# Substitutions in a nanobody against a multi-ubiquitin domain-containing protein

The target is a multi-ubiquitin domain-containing protein from Pseudomonadota.

Target sequence: MTNAAQHATKIVLNLDEIEVHQEKLTYAQLVHLAYPQDPPADTSDFIYTITITYPDGESLSLARGDKPVPVKEGMVCHVRKTGRS

Starting nanobody, numbered sequentially: QVQLVESGGGLVQAGGSLRLSCAASGYSVSSYNMGWYRQAPGKERELVAGIYRNVSPPYYADSVKGRFTISRDNAKNTVYLQMNSLKPEDTAVYYCAAAQPGKIGEYYWGQGTQVTVSS

All structures and binding effects here are predicted by computation, not measured in a laboratory.

## Histidine in place of Gly105

Problem: In the binder's CDR3, Gly105 hydrogen-bonds through its backbone to target Asp16. Would histidine be a predicted step backward?

Solution: No, a step forward, and this design becomes the running best. His105 keeps that bond, adds bonds to the backbone of target Leu33 and Ala34, and rests against Pro36. Its polar ring probably helps by reaching a helix that glycine cannot.

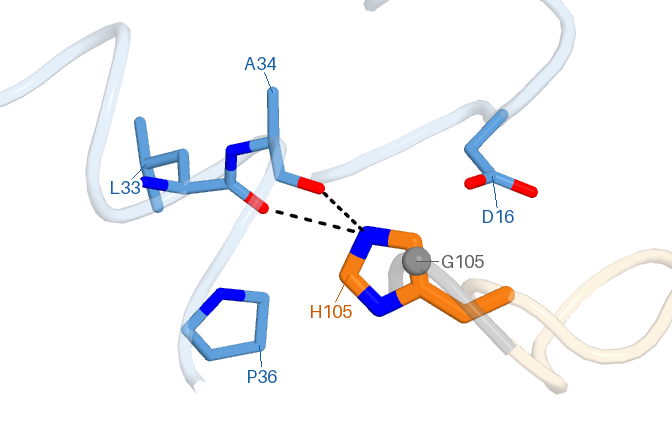
Histidine in place of Gly105 near target Asp16, Leu33, Ala34 and Pro36, with the old residue gray, the new orange and the target blue. These views use one predicted model apiece and draw its polar contacts as dashes; the text counts only contacts that most of the models share.

## Tyrosine in place of Asn33, aspartate in place of Tyr59

Problem: Asn33 in CDR1 lies against target Leu15, hydrogen-bonding to its backbone and to Glu17. Tyr59 in CDR2 leans on target His78. Is predicted binding better after both substitutions, or not?

Solution: Not. It is far worse. Tyr33 touches target Val12, Leu15 and Glu17, while Asp59 bonds to target Thr53 and His78. Losing the bond to Leu15's backbone may matter, but either substitution could be responsible.

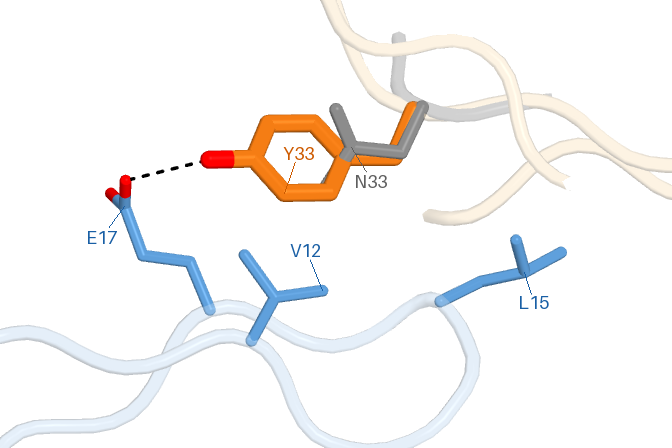
Tyrosine in place of Asn33, with target Val12, Leu15 and Glu17.

## Arginine in place of Tyr59

Problem: The binder's Tyr59 still rests on target His78. Does arginine alone compromise predicted binding?

Solution: It doesn't; it strengthens it, giving a new running best. Arg59 lies across target Thr53, Val76 and His78. No salt bridge appears, so the flexible chain's fit is a likelier cause than its charge.

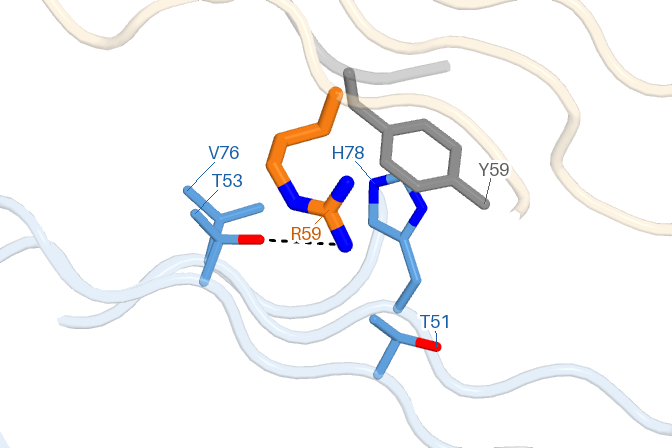
Arginine in place of Tyr59, with target Thr53, Val76 and His78.

## Glycine in place of Asn33, arginine in place of Tyr52

Problem: The binder's Asn33 bonds to target Leu15 and Glu17. Tyr52 in CDR2 covers target Val12, Leu15 and Val76 and bonds to His78 and Asn14's backbone. Would replacing both set the binder back?

Solution: Yes, predicted binding worsens sharply, and no reliable complex emerges. Removing an amide while putting charge on a hydrophobic patch plausibly undermines the site, though the two effects cannot be separated.

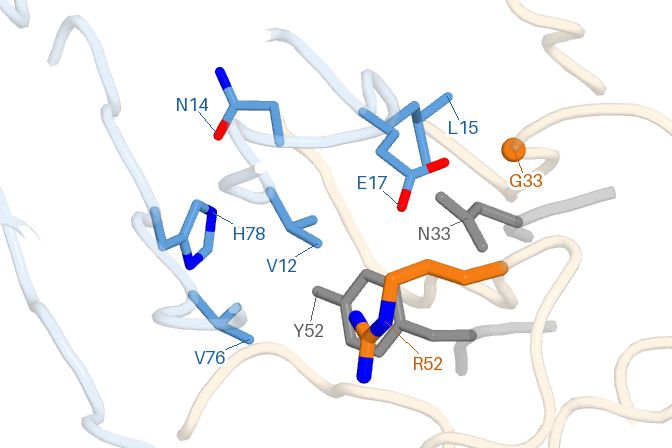
Glycine in place of Asn33 and arginine in place of Tyr52, with target Val12, Asn14, Leu15 and Glu17.

## Proline in place of Ser56

Problem: Ser56 in CDR2 only grazes target Gly74. Is modelled binding better with proline, or not?

Solution: Not better; about the same, so serine stays. Pro56 finds no lasting contact, although the binder's Tyr107 gains a hydrogen bond to target Asp16. This position seems peripheral.

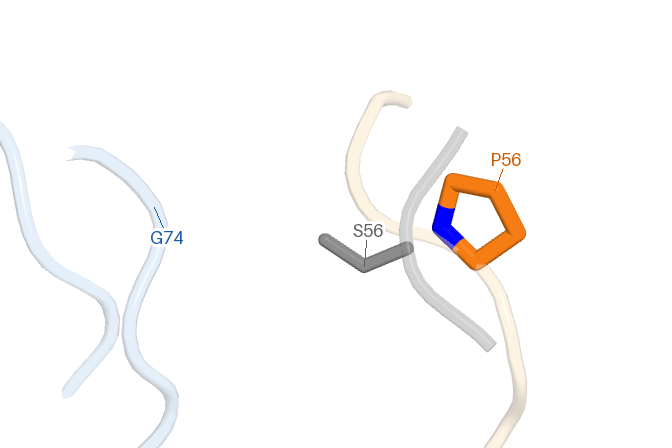
Proline in place of Ser56, with target Gly74.

## Lysine in place of Asn54, serine in place of Arg59

Problem: In CDR2, Asn54 brushes target Glu17, and Arg59 spans target Thr53, Val76 and His78. Do these substitutions compromise binding?

Solution: Yes, predicted binding is compromised. Lys54 sits near the like charge of target Lys10. Ser59 bonds to His78 but leaves Thr53, and the binder's Tyr52 and Ala99 lose contacts with target Asn14 and Leu15, respectively. Repulsion, reduced packing or both may be responsible.

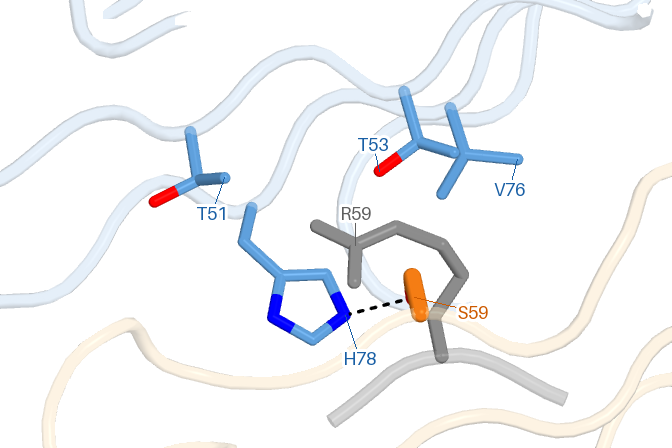
Serine in place of Arg59, with target Thr53, Val76 and His78.

## Serine in place of Gly35, tyrosine in place of Ser56

Problem: Gly35 in CDR1 scarcely meets target Leu15, and the binder's Ser56 skims target Gly74. Would enlarging both be a step backward?

Solution: Yes, predicted binding worsens greatly, with no dependable placement on the target. Crowding is plausible, but this design cannot show at which position.

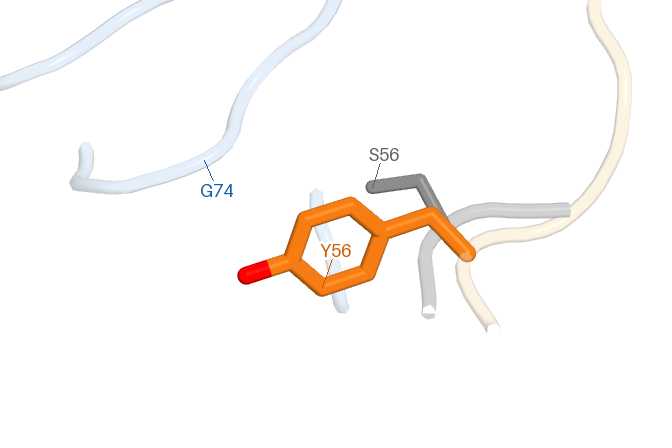
Tyrosine in place of Ser56, overlaid on the earlier pose near target Gly74.

## Glycine in place of His105

Problem: The binder's His105 contacts target Asp16, Leu33 and Pro36. Is predicted binding better with glycine restored, or not?

Solution: Not. It is much worse. Only this position's backbone bond to Asp16 survives. The binder's Asn33 also loses its bond to target Glu17, and its Tyr107 stops packing against Asp16, suggesting that histidine steadies the wider interface.

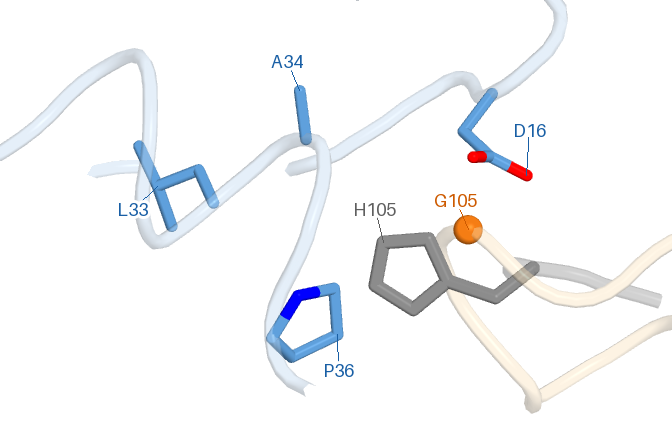
Glycine in place of His105, with target Asp16, Leu33, Ala34 and Pro36.

## Threonine in place of Gly35

Problem: The binder's Gly35 makes only glancing contact with target Leu15. Does threonine alone compromise predicted binding?

Solution: Yes, severely, and no trustworthy complex forms. Glycine probably leaves room for Leu15, which would also fit the earlier result with serine.

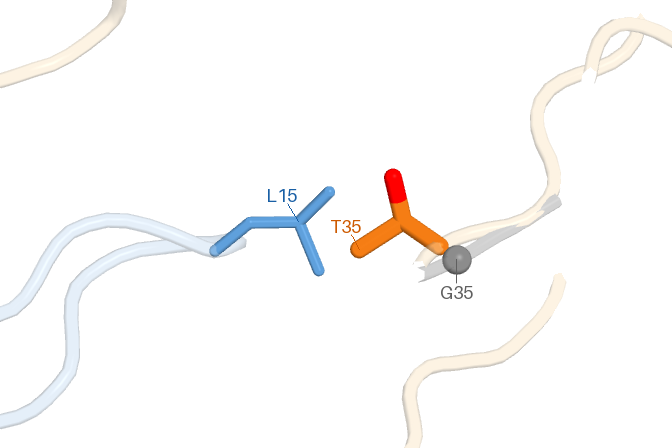
Threonine in place of Gly35, overlaid on the earlier pose near target Leu15.

## Proline in place of Ser56, leucine in place of Arg59

Problem: The binder's Ser56 grazes target Gly74, while its Arg59 covers target Thr53, Val76 and His78. Would this pair of substitutions be a predicted step backward?

Solution: No, a step forward, and both enter the running best. Pro56 meets Val76 and Leu59 rests on His78. The binder's Tyr52 loses its hydrogen bond to His78, while framework Leu47 gains one through its backbone. The binder's Tyr107 trades a bond to target Leu15 for one to Asp16. Since proline alone changed little, leucine probably drives the gain, though they may cooperate.

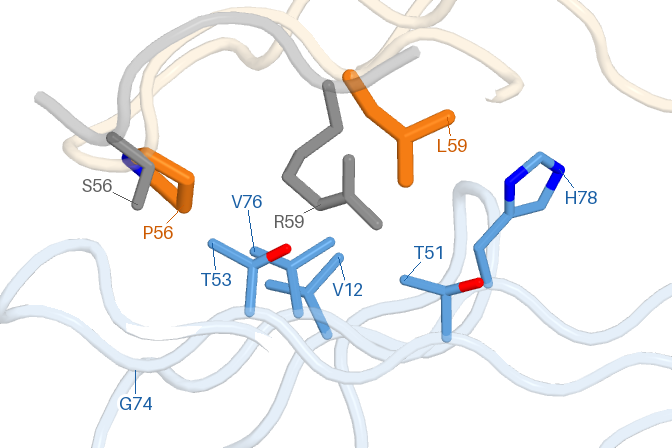
Proline in place of Ser56 and leucine in place of Arg59, with target Thr53, Gly74, Val76 and His78.

## Valine in place of Pro101

Problem: Pro101 in CDR3 has no stable contact with the target. Is computed binding better with valine, or not?

Solution: Not better; essentially unchanged, and proline stays. Val101 also finds no partner, so it presumably has little to add.

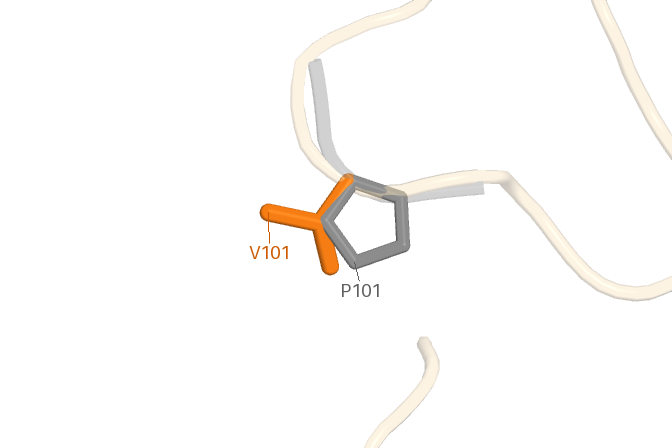
Valine in place of Pro101, with no target residue close enough to draw.

## Isoleucine in place of Tyr52

Problem: The binder's Tyr52 packs against target Val12 and Leu15 and bonds to Asn14's backbone. Does isoleucine compromise binding?

Solution: Yes, predicted binding is weaker. Ile52 keeps both hydrophobic contacts but lacks the bond, and the binder's Pro56 leaves target Val76. The missing ring or the missing hydroxyl could explain the loss.

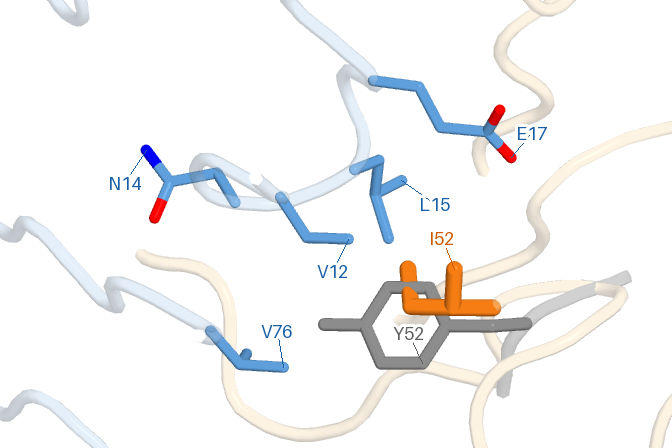
Isoleucine in place of Tyr52, with target Val12, Asn14 and Leu15.

## Aspartate in place of Pro56

Problem: The binder's Pro56 rests on target Val76. Would aspartate be a predicted step backward?

Solution: No, more like standing still, and proline is kept. Asp56 holds no steady contact, so this position's touch on Val76 appears dispensable.

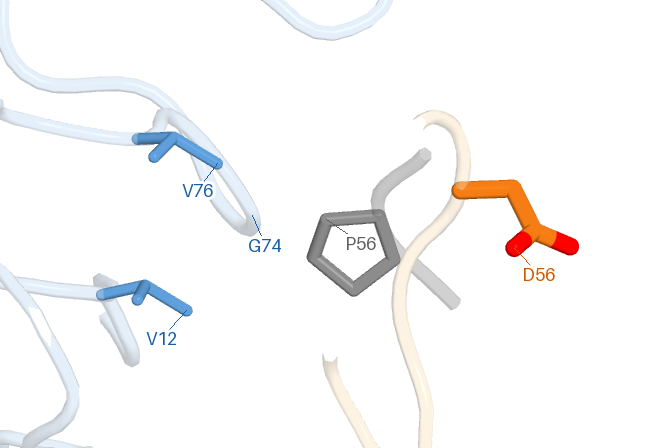
Aspartate in place of Pro56, with target Val12, Gly74 and Val76.

## Phenylalanine in place of Tyr52

Problem: The binder's Tyr52 lies on target Val12 and Leu15 and bonds to Asn14's backbone. Is predicted binding better with phenylalanine, or not?

Solution: Not better; roughly unchanged, so tyrosine remains. Phe52 loses the bond but covers Val12, Leu15 and Val76. Taken with isoleucine, this suggests that the aromatic ring matters more than the hydroxyl.

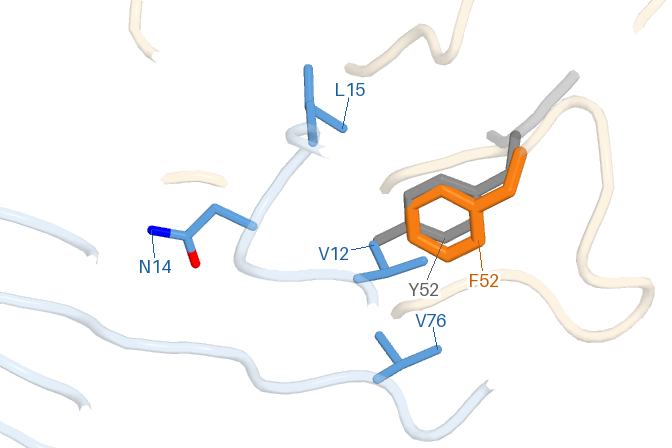
Phenylalanine in place of Tyr52, with target Val12, Asn14, Leu15 and Val76.

## Isoleucine in place of Ala97

Problem: Ala97 in CDR3 just brushes target Leu15. Does isoleucine compromise modelled binding?

Solution: Yes, it does, even though Ile97 now packs against Leu15. The contacts do not explain the loss; the space may already be full.

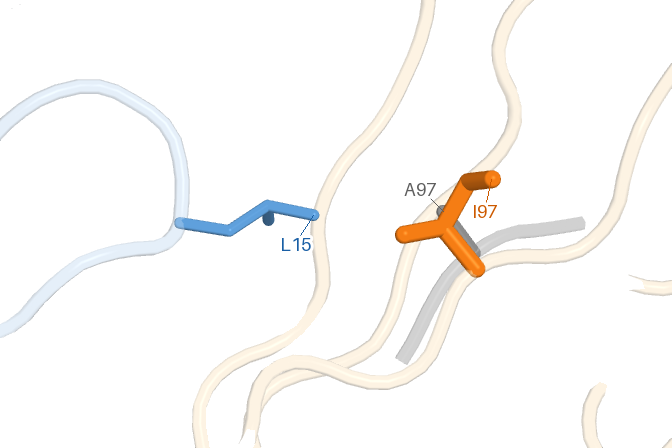
Isoleucine in place of Ala97, with target Leu15.

## Aspartate in place of Asn33

Problem: The binder's Asn33 hydrogen-bonds to target Glu17 and Leu15's backbone. Would aspartate set the binder back?

Solution: Yes, predicted binding worsens dramatically. Asp33 loses both bonds and puts negative charge beside Glu17. It has asparagine's shape, so the neutral amide's ability to donate hydrogen bonds is probably what counts.

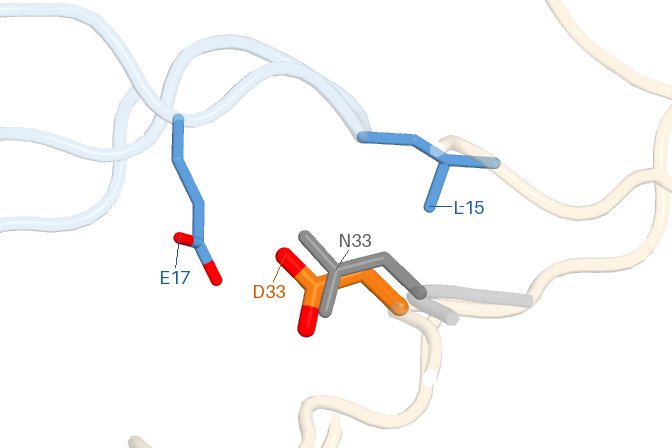
Aspartate in place of Asn33, with target Leu15 and Glu17.

## Tyrosine in place of Leu59

Problem: The binder's Leu59 sits against target His78. Is predicted binding better with tyrosine restored, or not?

Solution: Not. It is worse. Tyr59 still touches His78, and the binder's Tyr52 regains its bond there, but its Leu47 loses both packing and a backbone bond to His78. The bulkier ring may hold the framework away.

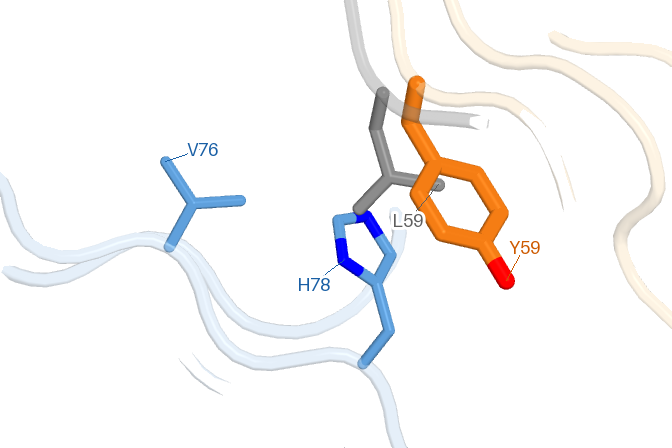
Tyrosine in place of Leu59, with target Val76 and His78.

## The best design and what this target wants

The best design carries proline in place of Ser56, leucine in place of Tyr59 and histidine in place of Gly105. It is predicted to bind far better than the start, with a confidently modelled interface.

Final sequence: QVQLVESGGGLVQAGGSLRLSCAASGYSVSSYNMGWYRQAPGKERELVAGIYRNVPPPLYADSVKGRFTISRDNAKNTVYLQMNSLKPEDTAVYYCAAAQPGKIHEYYWGQGTQVTVSS

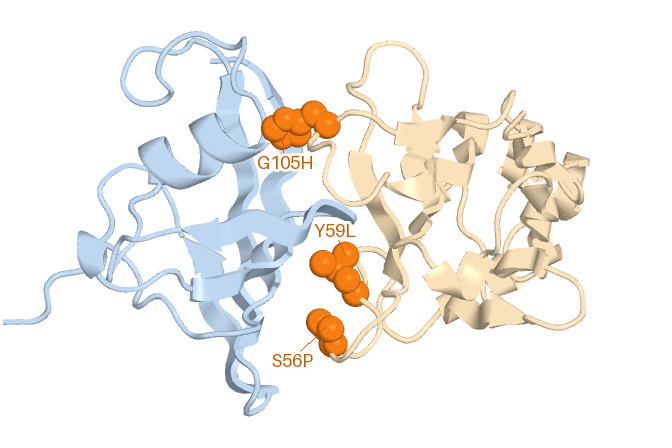
The final complex, with the target pale blue, the binder pale orange and the substituted side chains as orange spheres.

The predictions favor a snug enclosure of target Leu15, which meets the binder's Asn33, Tyr37, Leu47, Tyr52, Ala99 and Tyr107. Within the binder, they favor a neutral amide at 33, an aromatic ring at 52, glycine at 35 and a small side chain at 97. Histidine at 105 reaches target Leu33 and Pro36, and leucine at 59 suits target His78. Binder positions 56 and 101 appear more tolerant. Salt bridges from binder Arg53 to target Glu17 and from binder Glu46 to target Arg80 are present but untested.

The predictions argue against added bulk at binder positions 35 and 97, negative charge beside target Glu17, and loss of the ring at binder position 52 or 105.